# A helical minibinder against a Pelagibius PAS domain protein

The starting design is an 83-residue minibinder that rests mainly on its third and fourth helices against a PAS domain-containing protein from Pelagibius. The target sequence may cover just one domain of that protein.

Target: MQFLNQLGEPLLVELYQYWLARCDGRRAPARADIDPIDIPKLLPYVTLTEVLGDGARFRYRLAGTKVEERFGCSLTNCFVEDLMQGAYLTYVQDLYKKLLASFAPLYSESSFGLDRTPTFRAKRLMLPLSDNQQSANMVLSGMLYVPADPNDRSTVLRSLDRFNPPGRGAL

Starting design: GISPEIFQKYSKFFQKFFQKYREFHKKRNKGYKNMNKKEKDELWDEYWEEIFKLFKEFYKKNPEDYDEFIKFFEPFIKKKKKQ

Co-folded model of the target and the binder:
Amino acid sequence: MQFLNQLGEPLLVELYQYWLARCDGRRAPARADIDPIDIPKLLPYVTLTEVLGDGARFRYRLAGTKVEERFGCSLTNCFVEDLMQGAYLTYVQDLYKKLLASFAPLYSESSFGLDRTPTFRAKRLMLPLSDNQQSANMVLSGMLYVPADPNDRSTVLRSLDRFNPPGRGAL
Amino acid sequence: GISPEIFQKYSKFFQKFFQKYREFHKKRNKGYKNMNKKEKDELWDEYWEEIFKLFKEFYKKNPEDYDEFIKFFEPFIKKKKKQ
Repeated sequence: MQFLNQLGEPLLVELYQYWLARCDGRRAPARADIDPIDIPKLLPYVTLTEVLGDGARFRYRLAGTKVEERFGCSLTNCFVEDLMQGAYLTYVQDLYKKLLASFAPLYSESSFGLDRTPTFRAKRLMLPLSDNQQSANMVLSGMLYVPADPNDRSTVLRSLDRFNPPGRGAL
Repeated sequence: GISPEIFQKYSKFFQKFFQKYREFHKKRNKGYKNMNKKEKDELWDEYWEEIFKLFKEFYKKNPEDYDEFIKFFEPFIKKKKKQ
């Protein structure tokens, strides 16, 4: 909880808390445990992404209006590689692969598009969904785009494992 | 709760929502025990996509009324907390 509280983004905290409540003692909720009428305030800011080929490809099933405004197009049923290119595609694919490897919540920040003249900073909370409780088959993400600080081009990556998540044993 | 004015202004949207919501639950109630997991998942996916699309179109067209509009769904949120 503390790492999300430090983000200053109430919508992402609310999404995390909803996801956590739906875990119900499991590592992740199943797809069927997540219902759009439970989170109507969040829907403009979320995506639901399908994991295909054991992480070979990622396809957006659903994307909220605030996300699609940033891309300038509908994301529904589009593969990630059809919507972005270059360093940004590589960066986003790496985020999904890291989420799959950790099977845990992942938070990231970067300039949107890794643009040369960034106008927006993207804040992403990525949350695994799993039907088999061994691997993620879907990813529920919250996306916020805030004005870029021209003096801050940093990328941020935080996983729940880095912050000693509940139930994790000591080494 | 939602204001009566906003509810009346968007009555066609609420009629469409209830049509889809009732259709989903009718299919679930009539055939759920005869469905395998794949069929249950497909039914849930169809519901998710249709409901999400309705909310998305509302937000896109009427962003200024969205916060009041979503108050209508508060009873559904409470009903789902334990699942």

Binder helix 3 lays W44, W48, F52, F55 and Y59 across the target's R31 to P44 stretch and its neighboring R61 to K66 segment. Helix 4 adds contacts around target I37 and P40, and salt bridges flank this largely nonpolar patch.

All structures and binding outcomes here are computed, and none has been checked by experiment. Each step tries a substitution on the working design, meaning the best one so far.

## Step 1: I70A

Q: Would the I70A variant bind more weakly than the working design, or more strongly?

A: Probably neither; the prediction is roughly equal. In binder helix 4, alanine touches target P40 and K41 just as isoleucine does, so the extra bulk seems dispensable. The working design keeps I70.

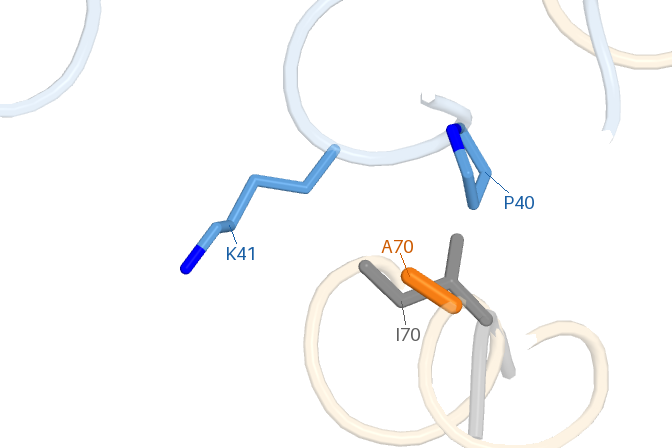
I70A beside target P40 and K41, with the old side chain gray, the new one orange and target residues blue, as in all close-ups. Each close-up shows one of several predicted models, with close polar atoms joined by dashes; the description keeps to bonds found in a majority of the models.

## Step 2: Y66G

Q: If the Y66G variant were made, would it lose grip on the target?

A: Yes, its predicted grip loosens sharply. Binder Y66, in helix 4, lies against target P40 and P44 and hydrogen-bonds to the P40 backbone. Glycine has no side chain to do either, and it may also destabilize the helix. Y66 stays.

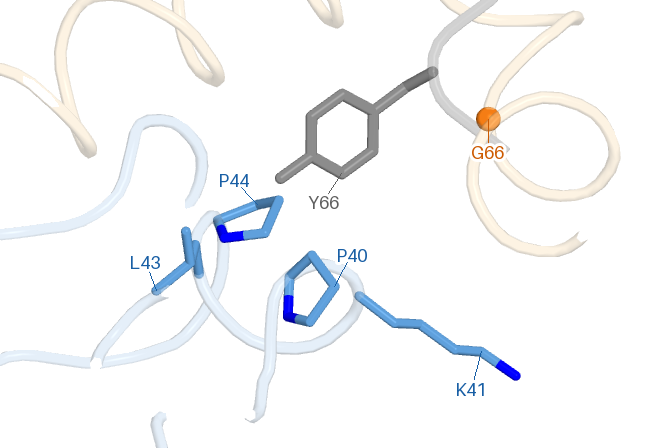
Y66G with target P40, K41, L43 and P44.

## Step 3: Y59K

Q: Suppose someone swapped in Y59K. Would that be an upgrade for binding?

A: No, it is predicted to be a large downgrade. Binder Y59, in helix 3, rests on target P44, T65 and K66. With lysine, the model finds no reliable placement for the binder. Trading a flat ring for a flexible positive chain near target K66 is a plausible cause. Y59 stays.

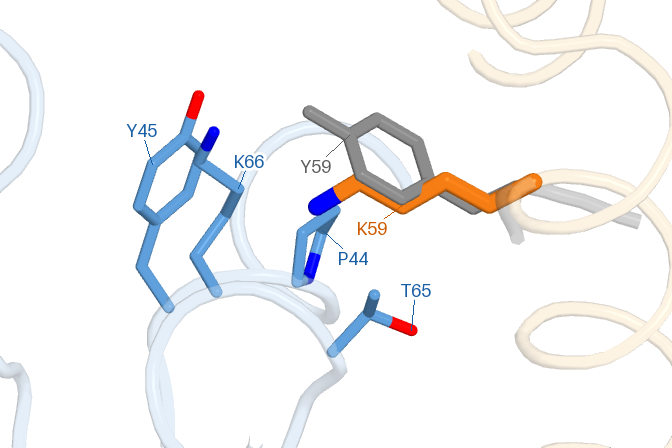
Y59K laid onto the earlier design's pose, with target P44, Y45, T65 and K66.

## Step 4: Y59R

Q: What is the predicted binding consequence of Y59R?

A: Decline, and a steep one. Binder R59 leaves the tyrosine's site, forming a salt bridge with target D35 and hydrogen bonds to the backbone of target R31, A32 and I34. These bonds belong to a different pose, in which binder Y66 and F76 lose their packing on target P40 and I37, respectively. The original site seems to disfavor long, positive side chains, and Y59 is retained.

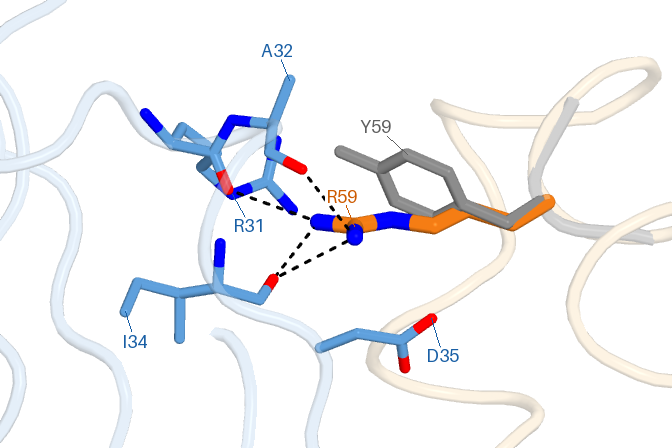
Y59R with the old binder laid onto the new pose, beside target R31, A32, I34 and D35.

## Step 5: Y21W

Q: Would the Y21W variant bind more weakly or more strongly?

A: Most likely neither; the two are predicted to be about equal. Binder Y21, in helix 2, only grazes target I37, and the larger tryptophan does no more. The working design is unchanged.

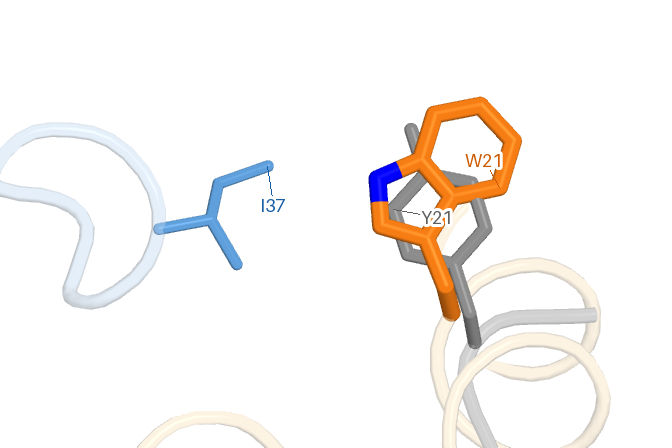
Y21W near target I37.

## Step 6: Y47H

Q: Would Y47H cost the binder some of its grip?

A: Yes, the modelled grip loosens. Binder Y47, in helix 3, hydrogen-bonds to target D35. Histidine keeps a bond to that residue and adds contact with target P36 and I37, so the local contacts do not explain the decline. Y47 stays.

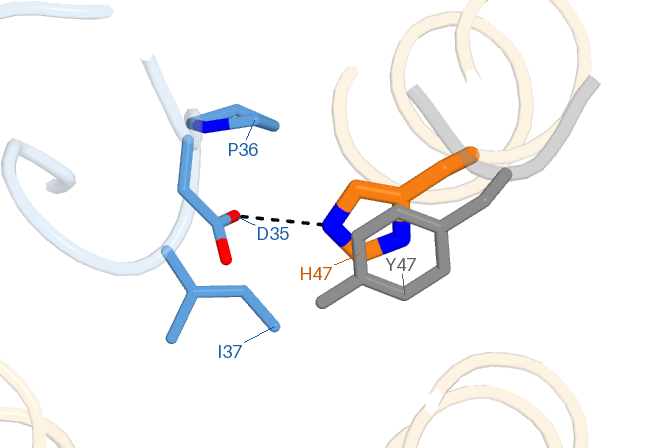
Y47H with target D35, P36 and I37.

## Step 7: E49Q

Q: Suppose E49Q is swapped in. Is that an upgrade?

A: No, a predicted downgrade. Binder E49, in helix 3, forms a salt bridge with R61 on a target strand and touches target L62. Glutamine, similar in size but neutral, keeps only the L62 contact. The lost charge probably matters, even though binder D45 picks up a bridge to R61. E49 stays.

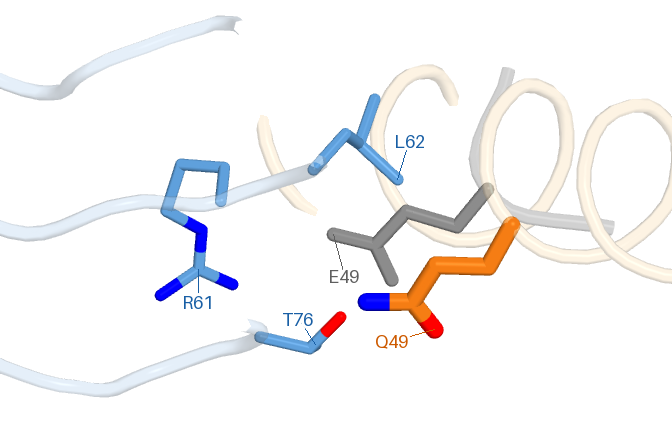
E49Q with target R61, L62 and T76.

## Step 8: K37Y

Q: What verdict describes the computed effect of K37Y on binding?

A: Decline, by a wide margin. Binder K37, in helix 3, only brushes D131 in a target loop, whereas tyrosine lies against it and forms a hydrogen bond. The added contact does not account for the result. Possibly the lysine's charge helps offset the repulsion between target D131 and nearby binder D41. K37 is kept.

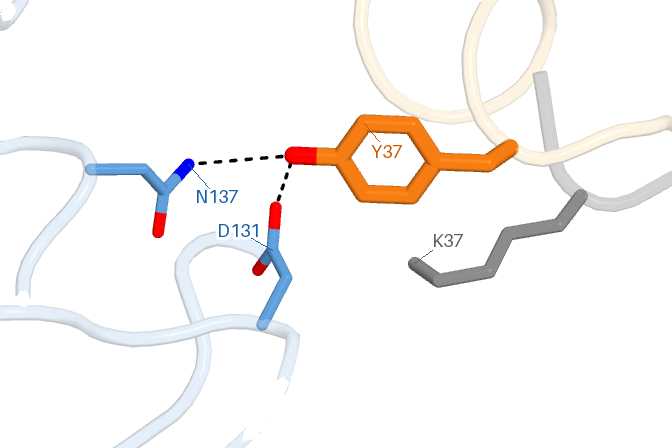
K37Y with target D131 and N137.

## Step 9: Y59H

Q: Does the Y59H variant come out weaker than the working design, or stronger?

A: Neither; predicted binding is roughly equal. Histidine preserves the tyrosine's packing on target P44, T65 and K66 and adds a hydrogen bond to T65. Set beside lysine and arginine, this suggests that the site suits a flat, largely uncharged ring. With no clear gain, Y59 remains.

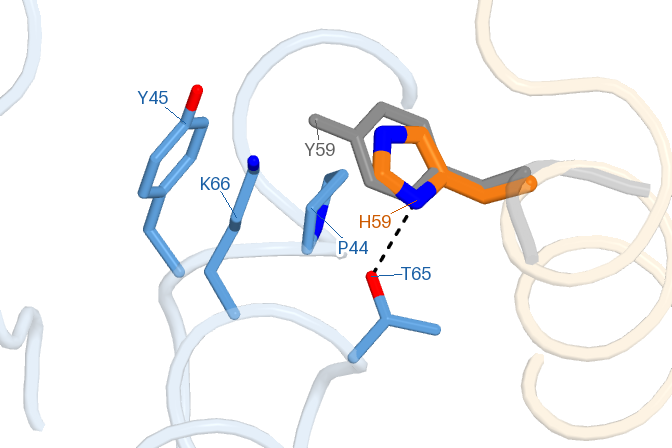
Y59H with target P44, Y45, T65 and K66.

## Step 10: P75K

Q: If the P75K variant were made, would it lose grip?

A: No, its grip is predicted to tighten. Neither proline nor lysine at this helix 4 position holds a steady contact with the target, but the pose shifts. Binder D41 gains a backbone hydrogen bond with target R31, binder D45 pairs with target R61, and binder I51 reaches target I37. Binder W44 and W48 give up their hydrogen bonds to the target backbone.

Proline lacks the backbone NH that a helix uses for hydrogen bonding, so replacing it may let helix 4 settle differently. P75K joins the working design.

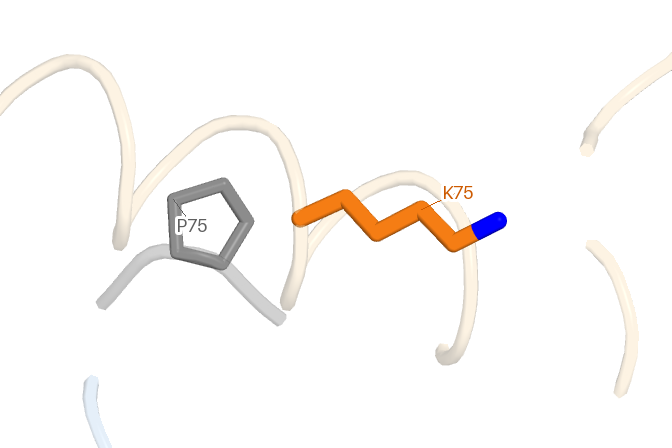
P75K with the old binder laid onto the new pose and no target residue close enough to draw.

## Step 11: W44F

Q: Would swapping in W44F be an upgrade for binding?

A: No, the prediction is a downgrade. Binder W44, in helix 3, now covers target R31 and A32, while the smaller phenylalanine reaches only A32. Binder D41 also loses its hydrogen bond and salt bridge with R31. The broad tryptophan ring may help hold this edge of the interface in place, and W44 stays.

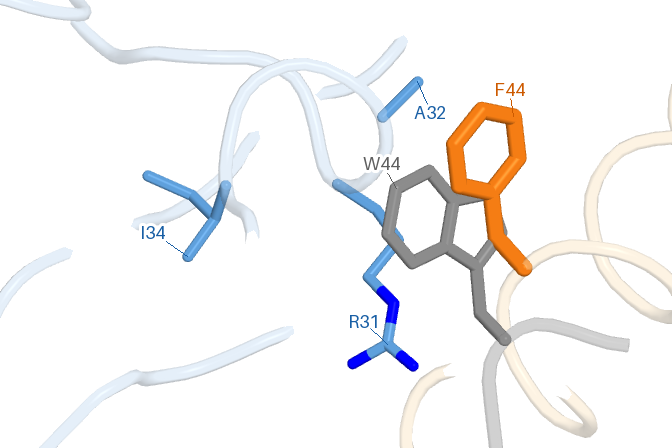
W44F with target R31, A32 and I34.

## Step 12: Y32R

Q: What is Y32R expected to do to binding?

A: Weaken. Binder Y32, in helix 2, makes glancing contact with target A32, and arginine makes no steady contact. Elsewhere, the hydrogen bond from binder D41 to target R31 disappears, as does the salt bridge from binder K81 to target D35. The effect may be indirect, through how the binder's helices sit. Y32 is retained.

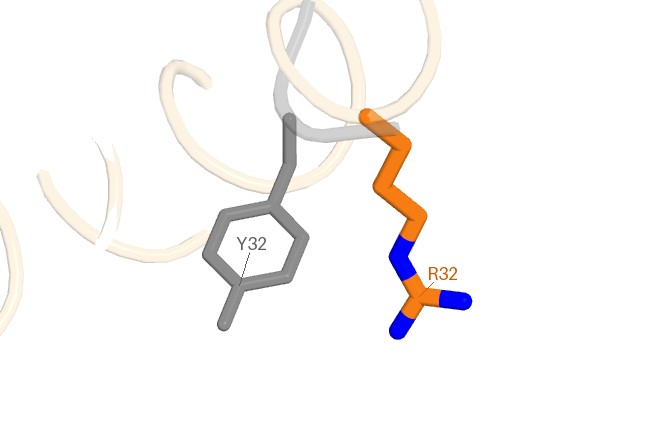
Y32R with the old binder laid onto the new pose and no target residue near enough to show.

## Step 13: W44V

Q: Would the W44V variant bind more weakly or more strongly than the working design?

A: More weakly, by prediction. Valine still touches target R31 and A32, as tryptophan does. As with phenylalanine, however, binder D41 loses its bonds to R31 and binder I51 comes off target I37. Both smaller residues fall short, which suggests that tryptophan's size matters here. W44 stays.

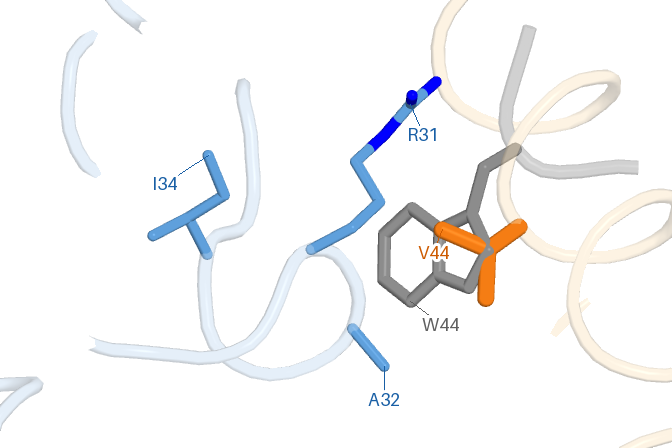
W44V with target R31, A32 and I34.

## Step 14: F52L

Q: Would the F52L variant lose grip on the target?

A: No, the computed grip tightens. Binder F52, in helix 3, lies against target L43, L62, A63 and G64. Leucine keeps just the two target leucines, and binder K56 gains contact with target T65. A smaller, more flexible nonpolar side chain may fit this spot more comfortably than a rigid ring. F52L is carried forward alongside P75K.

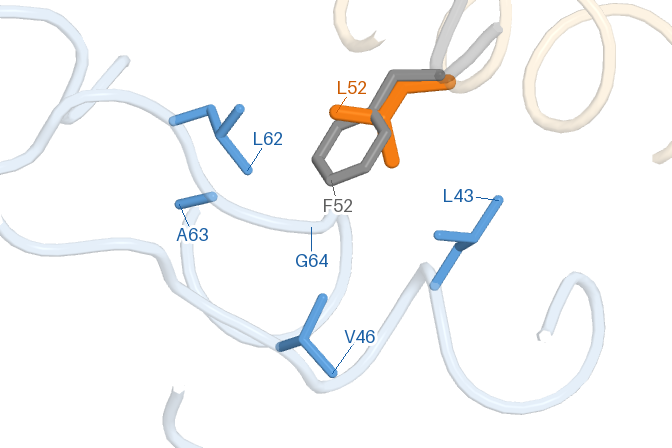
F52L with target L43, V46, L62, A63 and G64.

## Step 15: K81Y

Q: Suppose someone swapped in K81Y. Would binding be upgraded?

A: No, the prediction is more of a wash. Binder K81, in helix 4, forms salt bridges with target D35 and D38 and leans on target I37. Tyrosine only skims I37, but neighboring binder K82 takes over both bridges, which probably offsets the loss. K81 stays.

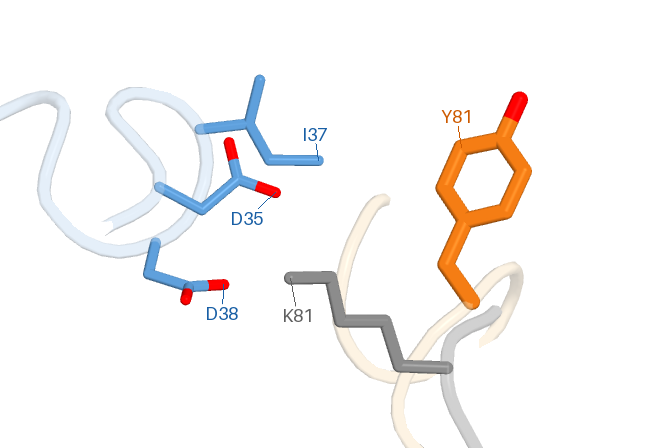
K81Y with target D35, I37 and D38.

## Step 16: E74K

Q: What predicted effect does E74K have on binding?

A: None. Binder E74, in helix 4, rests against target P40, while lysine instead forms a salt bridge with target E14. The charge reversal appears to trade one modest contact for another, and E74 is kept.

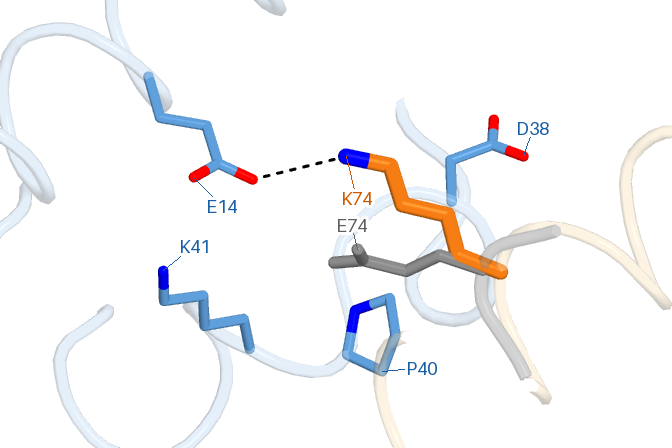
E74K with target E14, D38, P40 and K41.

## Step 17: K56F

Q: Would the K56F variant bind more weakly or more strongly?

A: Probably neither; the models put them about level. At this helix 3 position, lysine and phenylalanine both lie against target T65. The contact seems to need neither the charge nor the ring, and K56 stays.

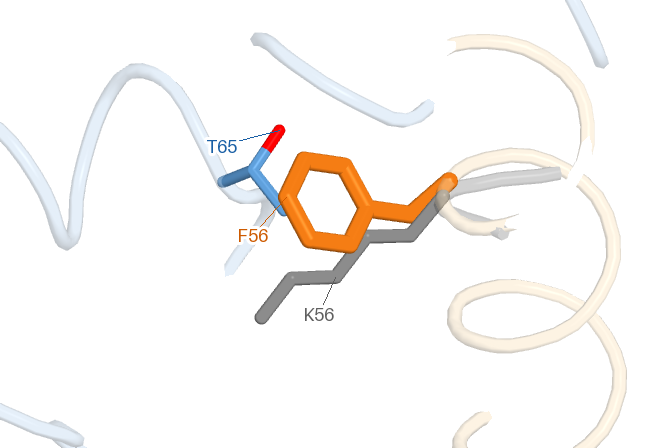
K56F beside target T65.

## The resulting design

The best design overall is F52L/P75K. It is predicted to bind far better than the starting design, and its modelled interface is confident.

Final design: GISPEIFQKYSKFFQKFFQKYREFHKKRNKGYKNMNKKEKDELWDEYWEEILKLFKEFYKKNPEDYDEFIKFFEKFIKKKKKQ

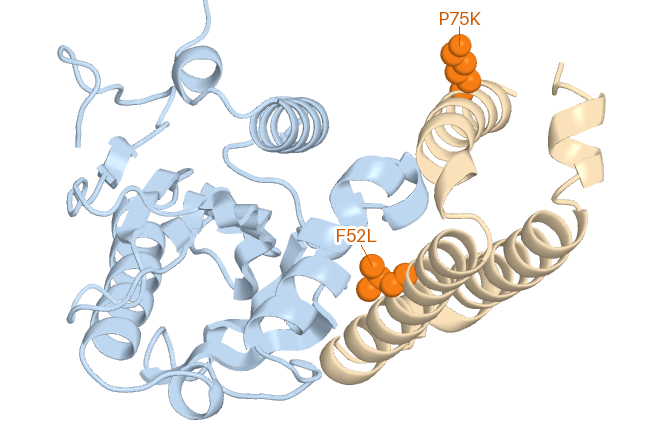
The whole final complex, with the target pale blue, the binder pale orange and the side chains that differ from the start as orange spheres.

## What this target wants from a binder

The predictions favor a nonpolar core along binder helix 3. Binder W48, I51, L52 and F55 together cover target I34, P36, I37, P40, L43 and L62, with leucine preferred to phenylalanine at 52. Binder F17, Y21, I70, F73 and I77 add packing around target I37 and P40. Beside target R31 and A32, tryptophan at binder position 44 does better than either smaller replacement.

Around that core, the models favor complementary charge and polarity. Binder D41 and D45 face target R31, D45 also reaches target R61, binder K37 meets target D131, and a lysine near the binder's C-terminus serves target D35 and D38. Glutamate is preferred to glutamine at binder 49, and tyrosine to histidine at 47.

In the starting pose, the predictions also favor a ring at binder 59 and tyrosine over glycine at 66, although neither position is among the final model's contacts. They argue against lysine or arginine at 59, tyrosine at 37, arginine at 32 and proline at 75 within helix 4. Binder positions 21, 56, 70, 74 and 81 tolerate the substitutions tried. Extra contacts alone are a poor guide here, since the predictions reward fit, matched charge and a well-seated binder.